# An antibody Fv against a nucleotidyl transferase domain

The binder covers a surface made of short stretches of strand, two loops and the start of a helix. The target is a polymerase nucleotidyl transferase domain-containing protein from unclassified Elusimicrobiota, possibly just one domain of it. All structures here are models, and every effect on binding is predicted from them rather than measured.

Target: MIDQEIVNRTIPILKSYGVARASIFGSFVRGEQTPKSDIDLLIQPPLGMTLFGLGGLCSDLEDALHRPVDLVQYDFIKPSLRKTIMNEKIDIL

Starting design: VH: EVQLVQSGAEVKKPGASVKVSCKASGYTFTEYHMSWVRQAPGQRLEWMGYIPGKSGMAKYNEKFTGRVTITRDTSASTAYMELSSLRSEDTAVYYCARIGKYDDEDSGGYFDYWGQGTLVTVSS VL: DIQMTQSPSSLSASVGDRVTITCRASQDVDDQLNWYQQKPGKAPKLLLYYATNLQSGVPSRFSGSGSGTDYTLTISSLQPEDFATYFCQQDFEYPFTFGGGTKVEIK

Predicted starting complex, target first:
């Protein structure tokens, strides 16, 4: 299933930024990840978070997980991928 | 019941700006996205962009990038659309329209409730 | 941008007739296709979303079908209040785009 170490490292960082809703999707959920795979995360930013705040969150997650992180907001899921992402996601927060 | 009430008609000169408001009631404003759509006389509807009620970070149709600003005031349950550098071809009825949801977590891209429309006339 | 082409551009029909309106997208939109009714001087009203789902409060004489690039709105038995223009809209890709409309006139 999902690597629990990824979840355990991710949740405290999300909470420190005030994020209360998050999911993992993509290759890590499908079991198709490689050593070079990005970690794909859905988040709901708290009220007032800026693009700089999102950038900082992404950087901190990448540092903690030692791999690229692709942050996607629930509000801006690419419409053509919405059905796939919403069907495969696993809620972590 | 869901209601979207827009500000009144505007007459503007080329080069001016217009700001249209859309007051929402009958639902939790922050749980939905608000879209803006315009219709010039005899023309098809044209999507301008939307703003999530919670985050407030708007998404725009690139056709209007640089001229349109979509904002909202959560305390007033009101969305705004401002169009700058007006031209005669911007004469249209401007609608706010709420984006519907498939379920509590899954927004669509369809417009389930519409404001009454605001006519903006740009004439020299 | 995904171009939406509707046909016919207008039609005349009698009360009780079965009316069929088509919408063709320039690419596959995976059922992310919505239908609206607009009467003169009024805002559009949602009829169907995700190709086939009937919006609450819309009469069951309205139905949707199709897949891929080709979608159809059907009115099974035309009523006098159905005199209007009908639009399709895709929400598969940004920007969301609308069809040119089909004007339905009652004979």
């Amino acid at each position: 299933m999902i690597d629990q170490e990824i979840v355990n490292r991710t949740i405290p960082i999300l909470k420190s930024y005030g994020v209360a809703r998050a999911s993992i999707f993509g290759s890590f959920v499908r079991g198709e990840q490689t050593p070079k795979s990005d970690i794909d995360l859905l988040i709901q930013p708290p009220l007032g978070m800026t693009l700089f705040g999102l950038g900082g969150l992404c950087s901190d997650l990448e540092d903690a997980l030692h791999r690229p992180v692709d942050l996607v907001q629930y509000d801006f899921i690419k419409p053509s991928l919405r059905k796939t992402i919403m069907n495969e996601k696993i809620d972590i927060l | 019941e869901v209601q979207l009430v827009q500000s009144g008609a505007e007459v503007k000169k080329p080069g001016a700006s217009v700001k249209v408001s859309c007051k929402a009631s009958g639902y939790t404003f922050t749980e939905y996205h608000m879209s803006w759509v315009r219709q010039a006389p005899g023309q098809r509807l044209e999507w301008m962009g939307y703003i999530p009620g919670k985050s407030g970070m708007a998404k725009y149709n690139e056709k209007f990038t640089g001229r349109v600003t979509i904002t909202r005031d959560t305390s007033a349950s009101t969305a705004y659309m401002e169009l700058s550098s007006l031209r005669s071809e911007d004469t249209a009825v401007y609608y706010c329209a709420r984006i519907g949801k498939y379920d509590d977590e899954d927004s669509g891209g369809y417009f389930d409730y519409w404001g009454q429309g605001t006519l903006v006339t740009v004439s020299s | 941008d995904i171009q939406m082409t509707q046909s016919p551009s207008s039609l005349s029909a009698s009360v009780g007739d079965r009316v069929t309106i088509t919408c063709r997208a320039s690419q596959d939109v995976d059922d992310q296709l919505n239908w609206y009714q607009q009467k003169p001087g009024k805002a559009p009203k949602l009829l169907l979303y995700y190709a086939t789902n009937l919006q609450s409060g819309v009469p069951s004489r309205f139905s949707g079908s199709g897949s891929g690039t080709d979608y159809t709105l059907t009115i099974s038995s035309l009523q006098p209040e159905d005199f209007a223009t009908y639009f399709c809209q895709q929400d598969f890709e940004y920007p969301f785009t609308f069809g040119g409309g089909t004007k339905v006139e009652i004979k």

Binder residues are marked VH or VL, and all others are the target's. Numbering is sequential along each chain. Each step is compared with the current lead, initially the starting design.

## Around the helix from Pro79 to Lys83

Q: True or false: VL D30E strengthens predicted binding.

A: False; it weakens. VL Asp30, in CDR-L1, only grazes Lys83. Glutamate keeps the charge and adds reach, yet the variant cannot be placed confidently on the target. So faint a contact does not explain the loss.

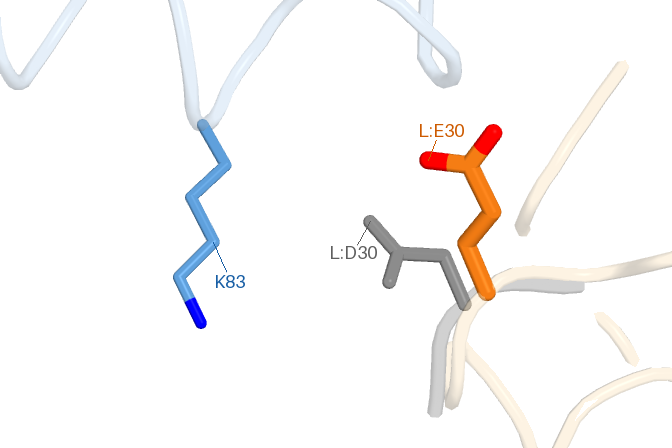
VL D30E beside Lys83, with the old side chain gray, the new one orange and target residues blue. Here and below, any dashes link polar atoms that lie close in one sampled model; some don't hold up in repeat predictions, and the text doesn't count them.

Q: How does VH Y102W affect modelled recognition of the target?

A: Recognition suffers. VH Tyr102, in CDR-H3, has no consistent target contact at this stage, and tryptophan leaves the binding arrangement uncertain. The larger ring may disturb the loop's shape.

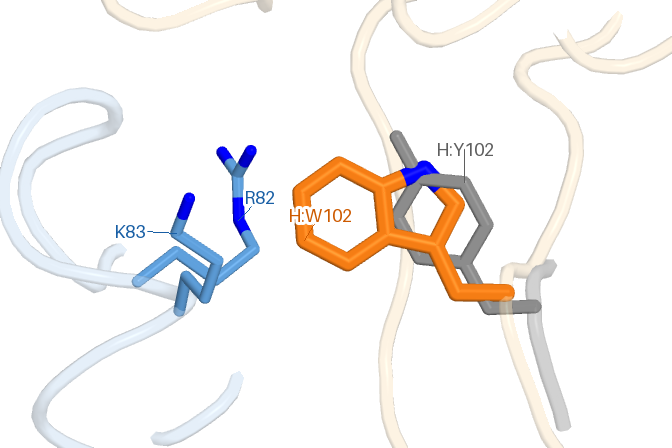
VH Y102W with Arg82 and Lys83.

Q: Does VL F96G undermine what the current lead does well?

A: Yes, predicted binding falls. VL Phe96, in CDR-L3, rests against Pro79, and the glycine variant finds no reliable placement. Aromatic rings pair well with proline, so removing this one probably leaves a gap.

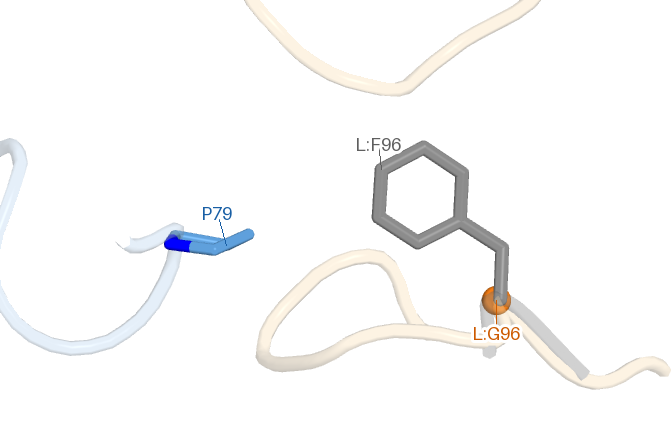
VL F96G laid onto the earlier design's pose, with Pro79.

## From Gln44 across to the Phe76 loop

Q: Would VH K54Y make predicted binding worse or better?

A: Better, and this becomes the current lead. In CDR-H2, both lysine and tyrosine lie against Gln44. A flat ring may cover it more snugly, but the unchanged contact leaves the cause unsettled.

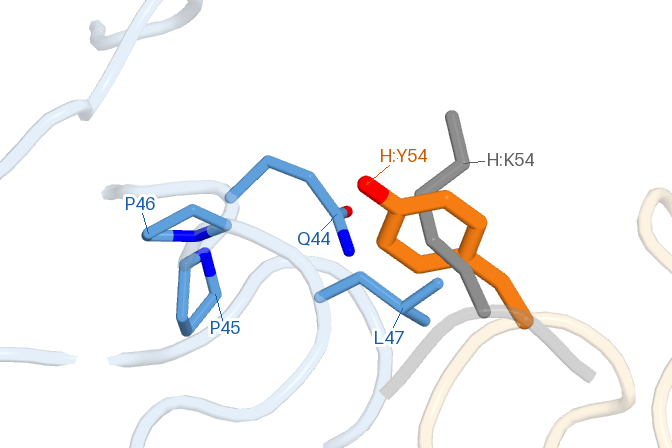
VH K54Y with Gln44, Pro45, Pro46 and Leu47.

Q: True or false: VL Y94D strengthens predicted binding.

A: False; it gets far weaker. VL Tyr94 is another CDR-L3 ring against Pro79, and with aspartate no dependable complex emerges. A small, charged group is probably a poor cover for nonpolar proline.

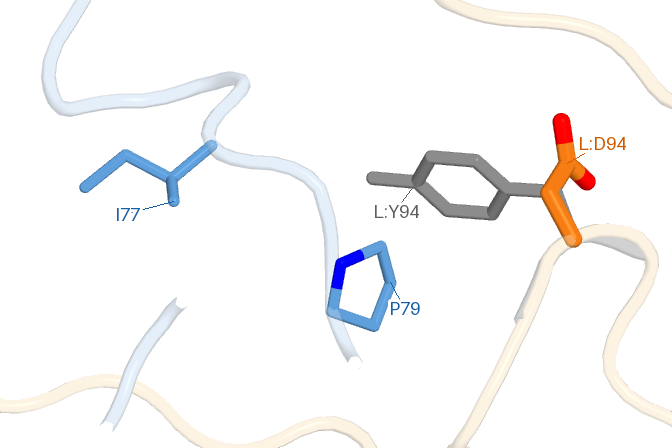
VL Y94D laid onto the earlier design's pose, with Ile77 and Pro79.

Q: What does VH S55T do to modelled recognition?

A: It looks essentially the same, so serine stays. VH Ser55, in CDR-H2, brushes Asp75 and Phe76. Threonine also reaches Gln44, Pro45 and Gln73, but just as lightly. Elsewhere, VH Asp106 trades its salt bridge with Arg82 for simple packing. Extra glancing contacts seem to add little.

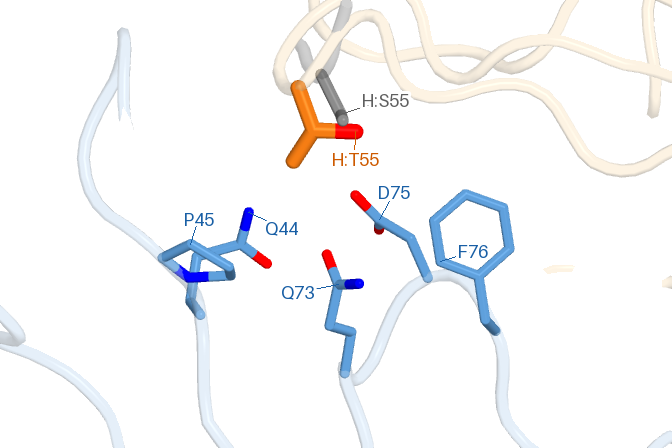
VH S55T with Gln44, Pro45, Gln73, Asp75 and Phe76.

Q: Does VH M57Q undermine the current lead's predicted binding?

A: Yes, severely. VH Met57, in CDR-H2, nestles against Phe76, whereas the glutamine variant has no trustworthy placement. The side chains are similar in size, suggesting that a polar amide is unwelcome against this hydrophobic ring.

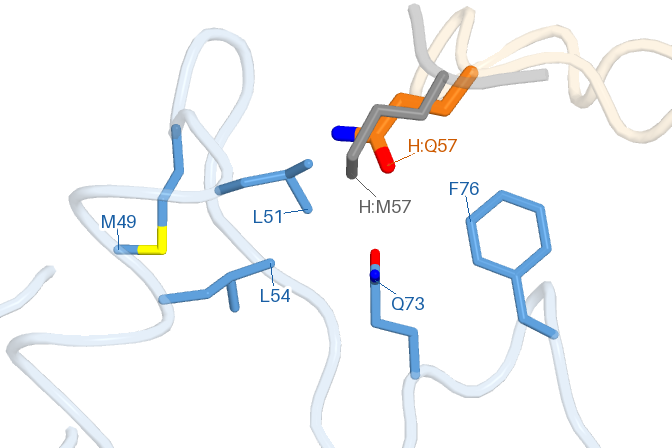
VH M57Q with Met49, Leu51, Leu54, Gln73 and Phe76.

Q: Would VL Y94W make predicted binding worse or better?

A: Far better, and it is carried forward. Tyrosine meets Pro79 alone, while tryptophan spreads over Phe76, Ile77, Lys78 and Pro79. Together with the aspartate result, this suggests that the site rewards a broad aromatic surface.

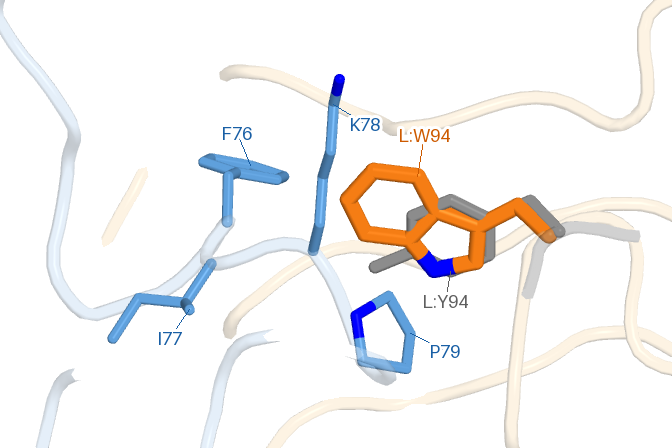
VL Y94W with Phe76, Ile77, Lys78 and Pro79.

## Arg21 and the stretch from Gln73 to Asp75

Q: True or false: VH E105L strengthens predicted binding.

A: True, and leucine joins the current lead. VH Glu105, in CDR-H3, forms salt bridges with Arg21 and Lys89 but sits near the like-charged Asp91. Leucine instead packs against Arg21 and Tyr74. Meanwhile, VH Asp104 takes up a salt bridge with Arg21, and VL Gln32 hydrogen-bonds to the Pro79 backbone. The gain plausibly comes from adding packing and relieving repulsion while Arg21 still has a partner.

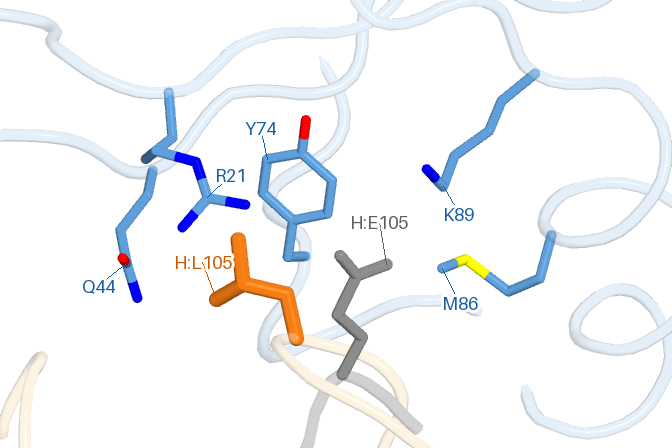
VH E105L with Arg21, Gln44, Tyr74, Met86 and Lys89.

Q: How is VH S55K expected to affect recognition?

A: Recognition suffers. Lysine replaces serine's light touches on Asp75 and Phe76 with a hydrogen bond to Gln73. Since threonine is tolerated, the cost may lie in accommodating a long, charged side chain.

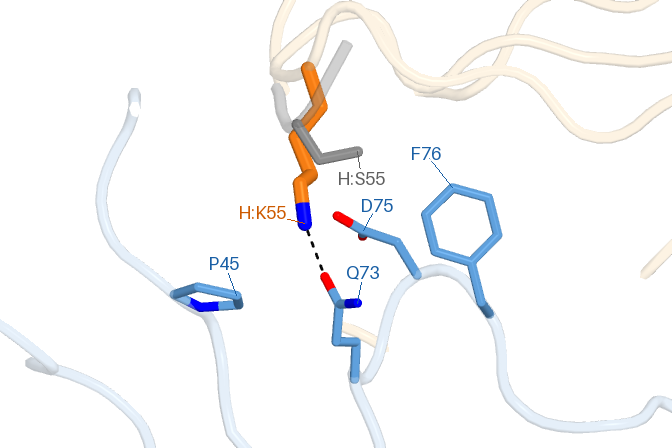
VH S55K with Pro45, Gln73, Asp75 and Phe76.

Q: Does VH S107Y undermine the current lead's predicted binding?

A: No, it keeps pace, though it is not adopted. VH Ser107, in CDR-H3, skims Arg82, and tyrosine skims Tyr74 and Asp75 as well. The ring apparently finds nothing to settle firmly against.

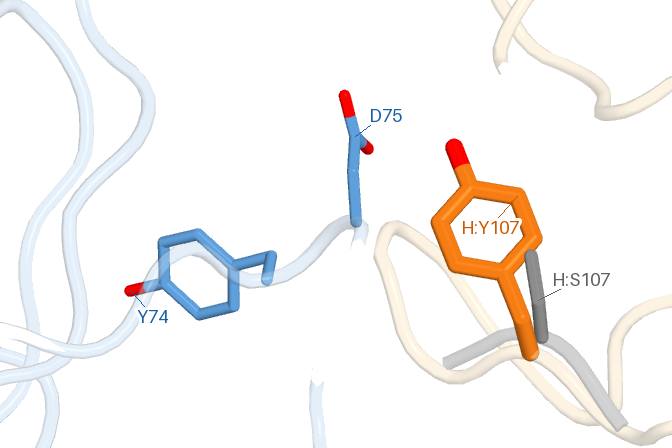
VH S107Y with Tyr74 and Asp75.

Q: Would VH H33Y make predicted binding worse or better?

A: Worse. VH His33, in CDR-H1, lies against Asp75. Tyrosine keeps that contact and adds a hydrogen bond to it, but VH Tyr54 loses one that it now makes to the Pro45 backbone. The longer side chain may nudge CDR-H2 out of position.

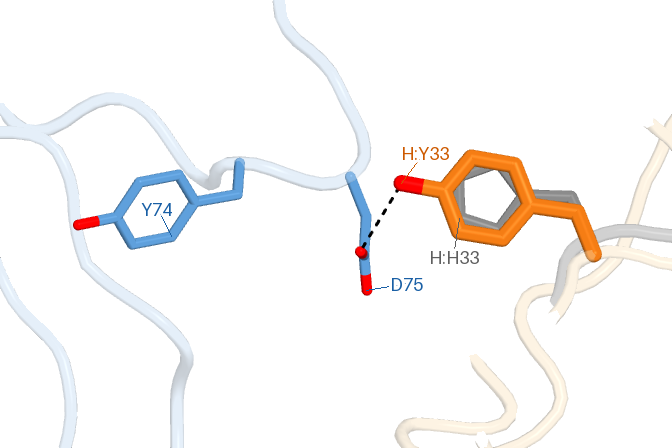
VH H33Y with Tyr74 and Asp75.

## Arg82, Pro79 and Gln44

Q: True or false: VH D106W strengthens predicted binding.

A: False; it gets far weaker. VH Asp106, in CDR-H3, forms a salt bridge with Arg82 and touches Met86. Tryptophan lies against Arg82, Lys83 and Met86 but cannot pair charges. The VH Ser107 backbone gains a hydrogen bond to Arg82, while VH Tyr102, which packs against that arginine in the current lead, loses the contact. Bulk seems a poor replacement for the acid and the arrangement around it.

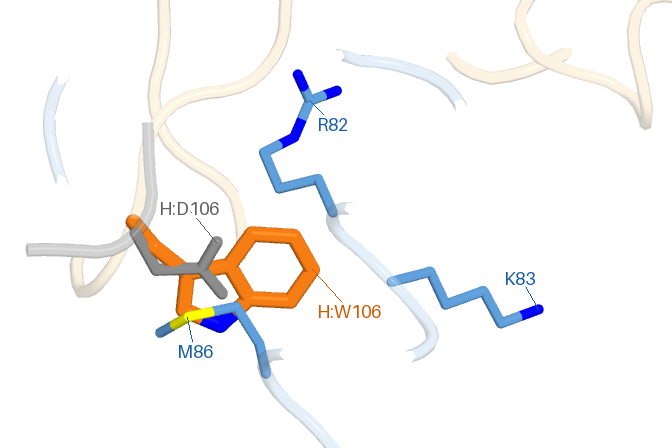
VH D106W with Arg82, Lys83 and Met86.

Q: What is the effect of VL E93P on modelled recognition?

A: Recognition suffers greatly. VL Glu93 scarcely meets Pro79, and proline makes no lasting contact. However, neighbouring VL Trp94 loses its hold on Ile77. Proline restricts the backbone and may bend CDR-L3 away from its useful shape.

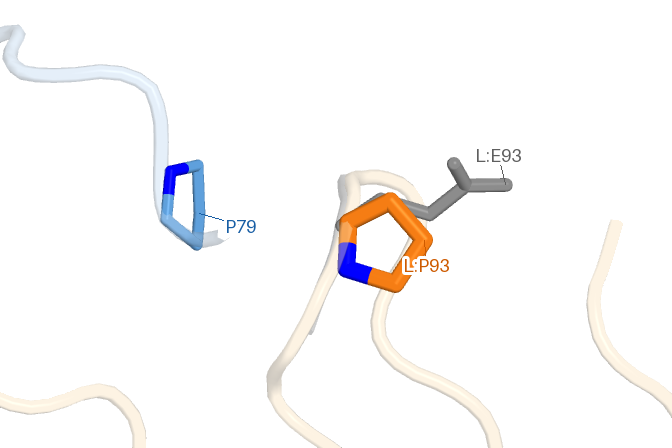
VL E93P with Pro79.

Q: Does VH Y102S undermine the current lead's predicted binding?

A: Yes, severely. Serine gives up tyrosine's packing against Arg82. VH Asp104 also loses its salt bridge with Arg21, and VH Leu105 leaves Tyr74, although the VH Ser107 backbone gains a hydrogen bond to Arg82. With both larger and smaller replacements faring worse, tyrosine may be the size that braces CDR-H3.

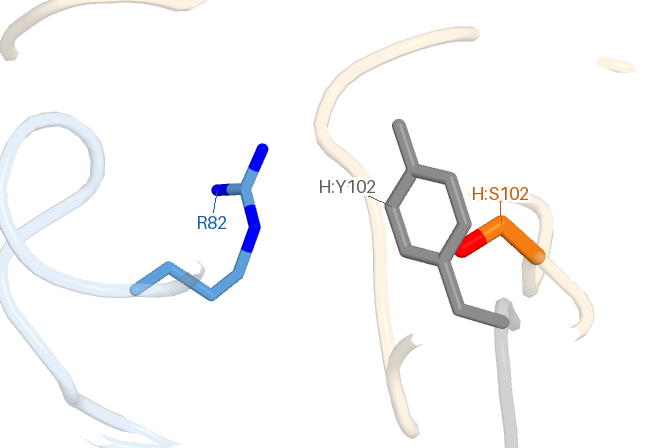
VH Y102S with Arg82.

Q: Would VH Y54K make predicted binding worse or better?

A: Neither, so tyrosine stays. VH Tyr54 now touches Gln44 and Leu47 and hydrogen-bonds to the Pro45 backbone, while lysine keeps only Gln44. The contacts do not explain the tie. Tyrosine's earlier advantage may be modest or depend on the rest of the binder.

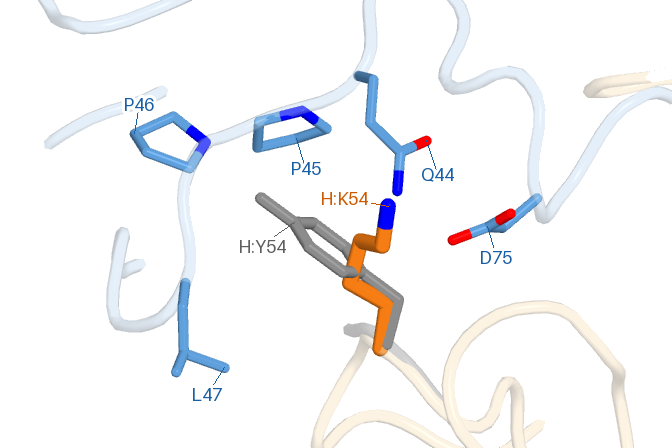
VH Y54K with Gln44, Pro45, Pro46, Leu47 and Asp75.

## The whole interface

The best design carries VH K54Y, VH E105L and VL Y94W. It has a confidently modelled interface and is predicted to bind far better than the starting design.

Final design: VH: EVQLVQSGAEVKKPGASVKVSCKASGYTFTEYHMSWVRQAPGQRLEWMGYIPGYSGMAKYNEKFTGRVTITRDTSASTAYMELSSLRSEDTAVYYCARIGKYDDLDSGGYFDYWGQGTLVTVSS VL: DIQMTQSPSSLSASVGDRVTITCRASQDVDDQLNWYQQKPGKAPKLLLYYATNLQSGVPSRFSGSGSGTDYTLTISSLQPEDFATYFCQQDFEWPFTFGGGTKVEIK

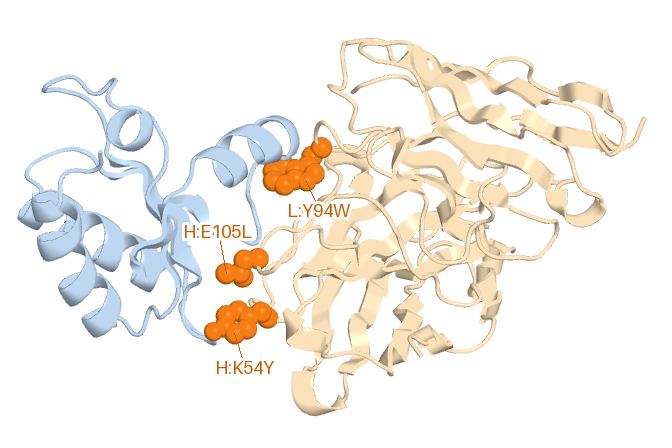
The final complex, with the target pale blue, the binder pale orange and side chains that differ from the start as orange spheres.

The predictions favor nonpolar cover for the stretch from Phe76 to Pro79: tryptophan at VL 94, phenylalanine at VL 96 and methionine at VH 57. Around Arg82, they favor aspartate at VH 106 and tyrosine at VH 102. Leucine at VH 105 suits Arg21 and Tyr74, with VH Asp104 supplying the opposite charge for Arg21. Histidine at VH 33, aspartate at VL 30 and a small residue at VH 55 are worth keeping, while the preference for tyrosine at VH 54 is less secure.

VH Tyr50 and VL Gln32, Tyr50 and Phe92 provide hydrogen bonds to Asp75, Pro79, Lys83 and Ser80 respectively, and VH Pro52 and Lys59 lie against Phe76, but none of these is tested by substitution.

The predictions argue against replacing the nonpolar contacts on Phe76 and Pro79 with polar or tiny residues, putting proline at VL 93, or trading the Arg82 salt bridge for bulk. They also warn against choosing a substitution for one new hydrogen bond without checking what happens around it.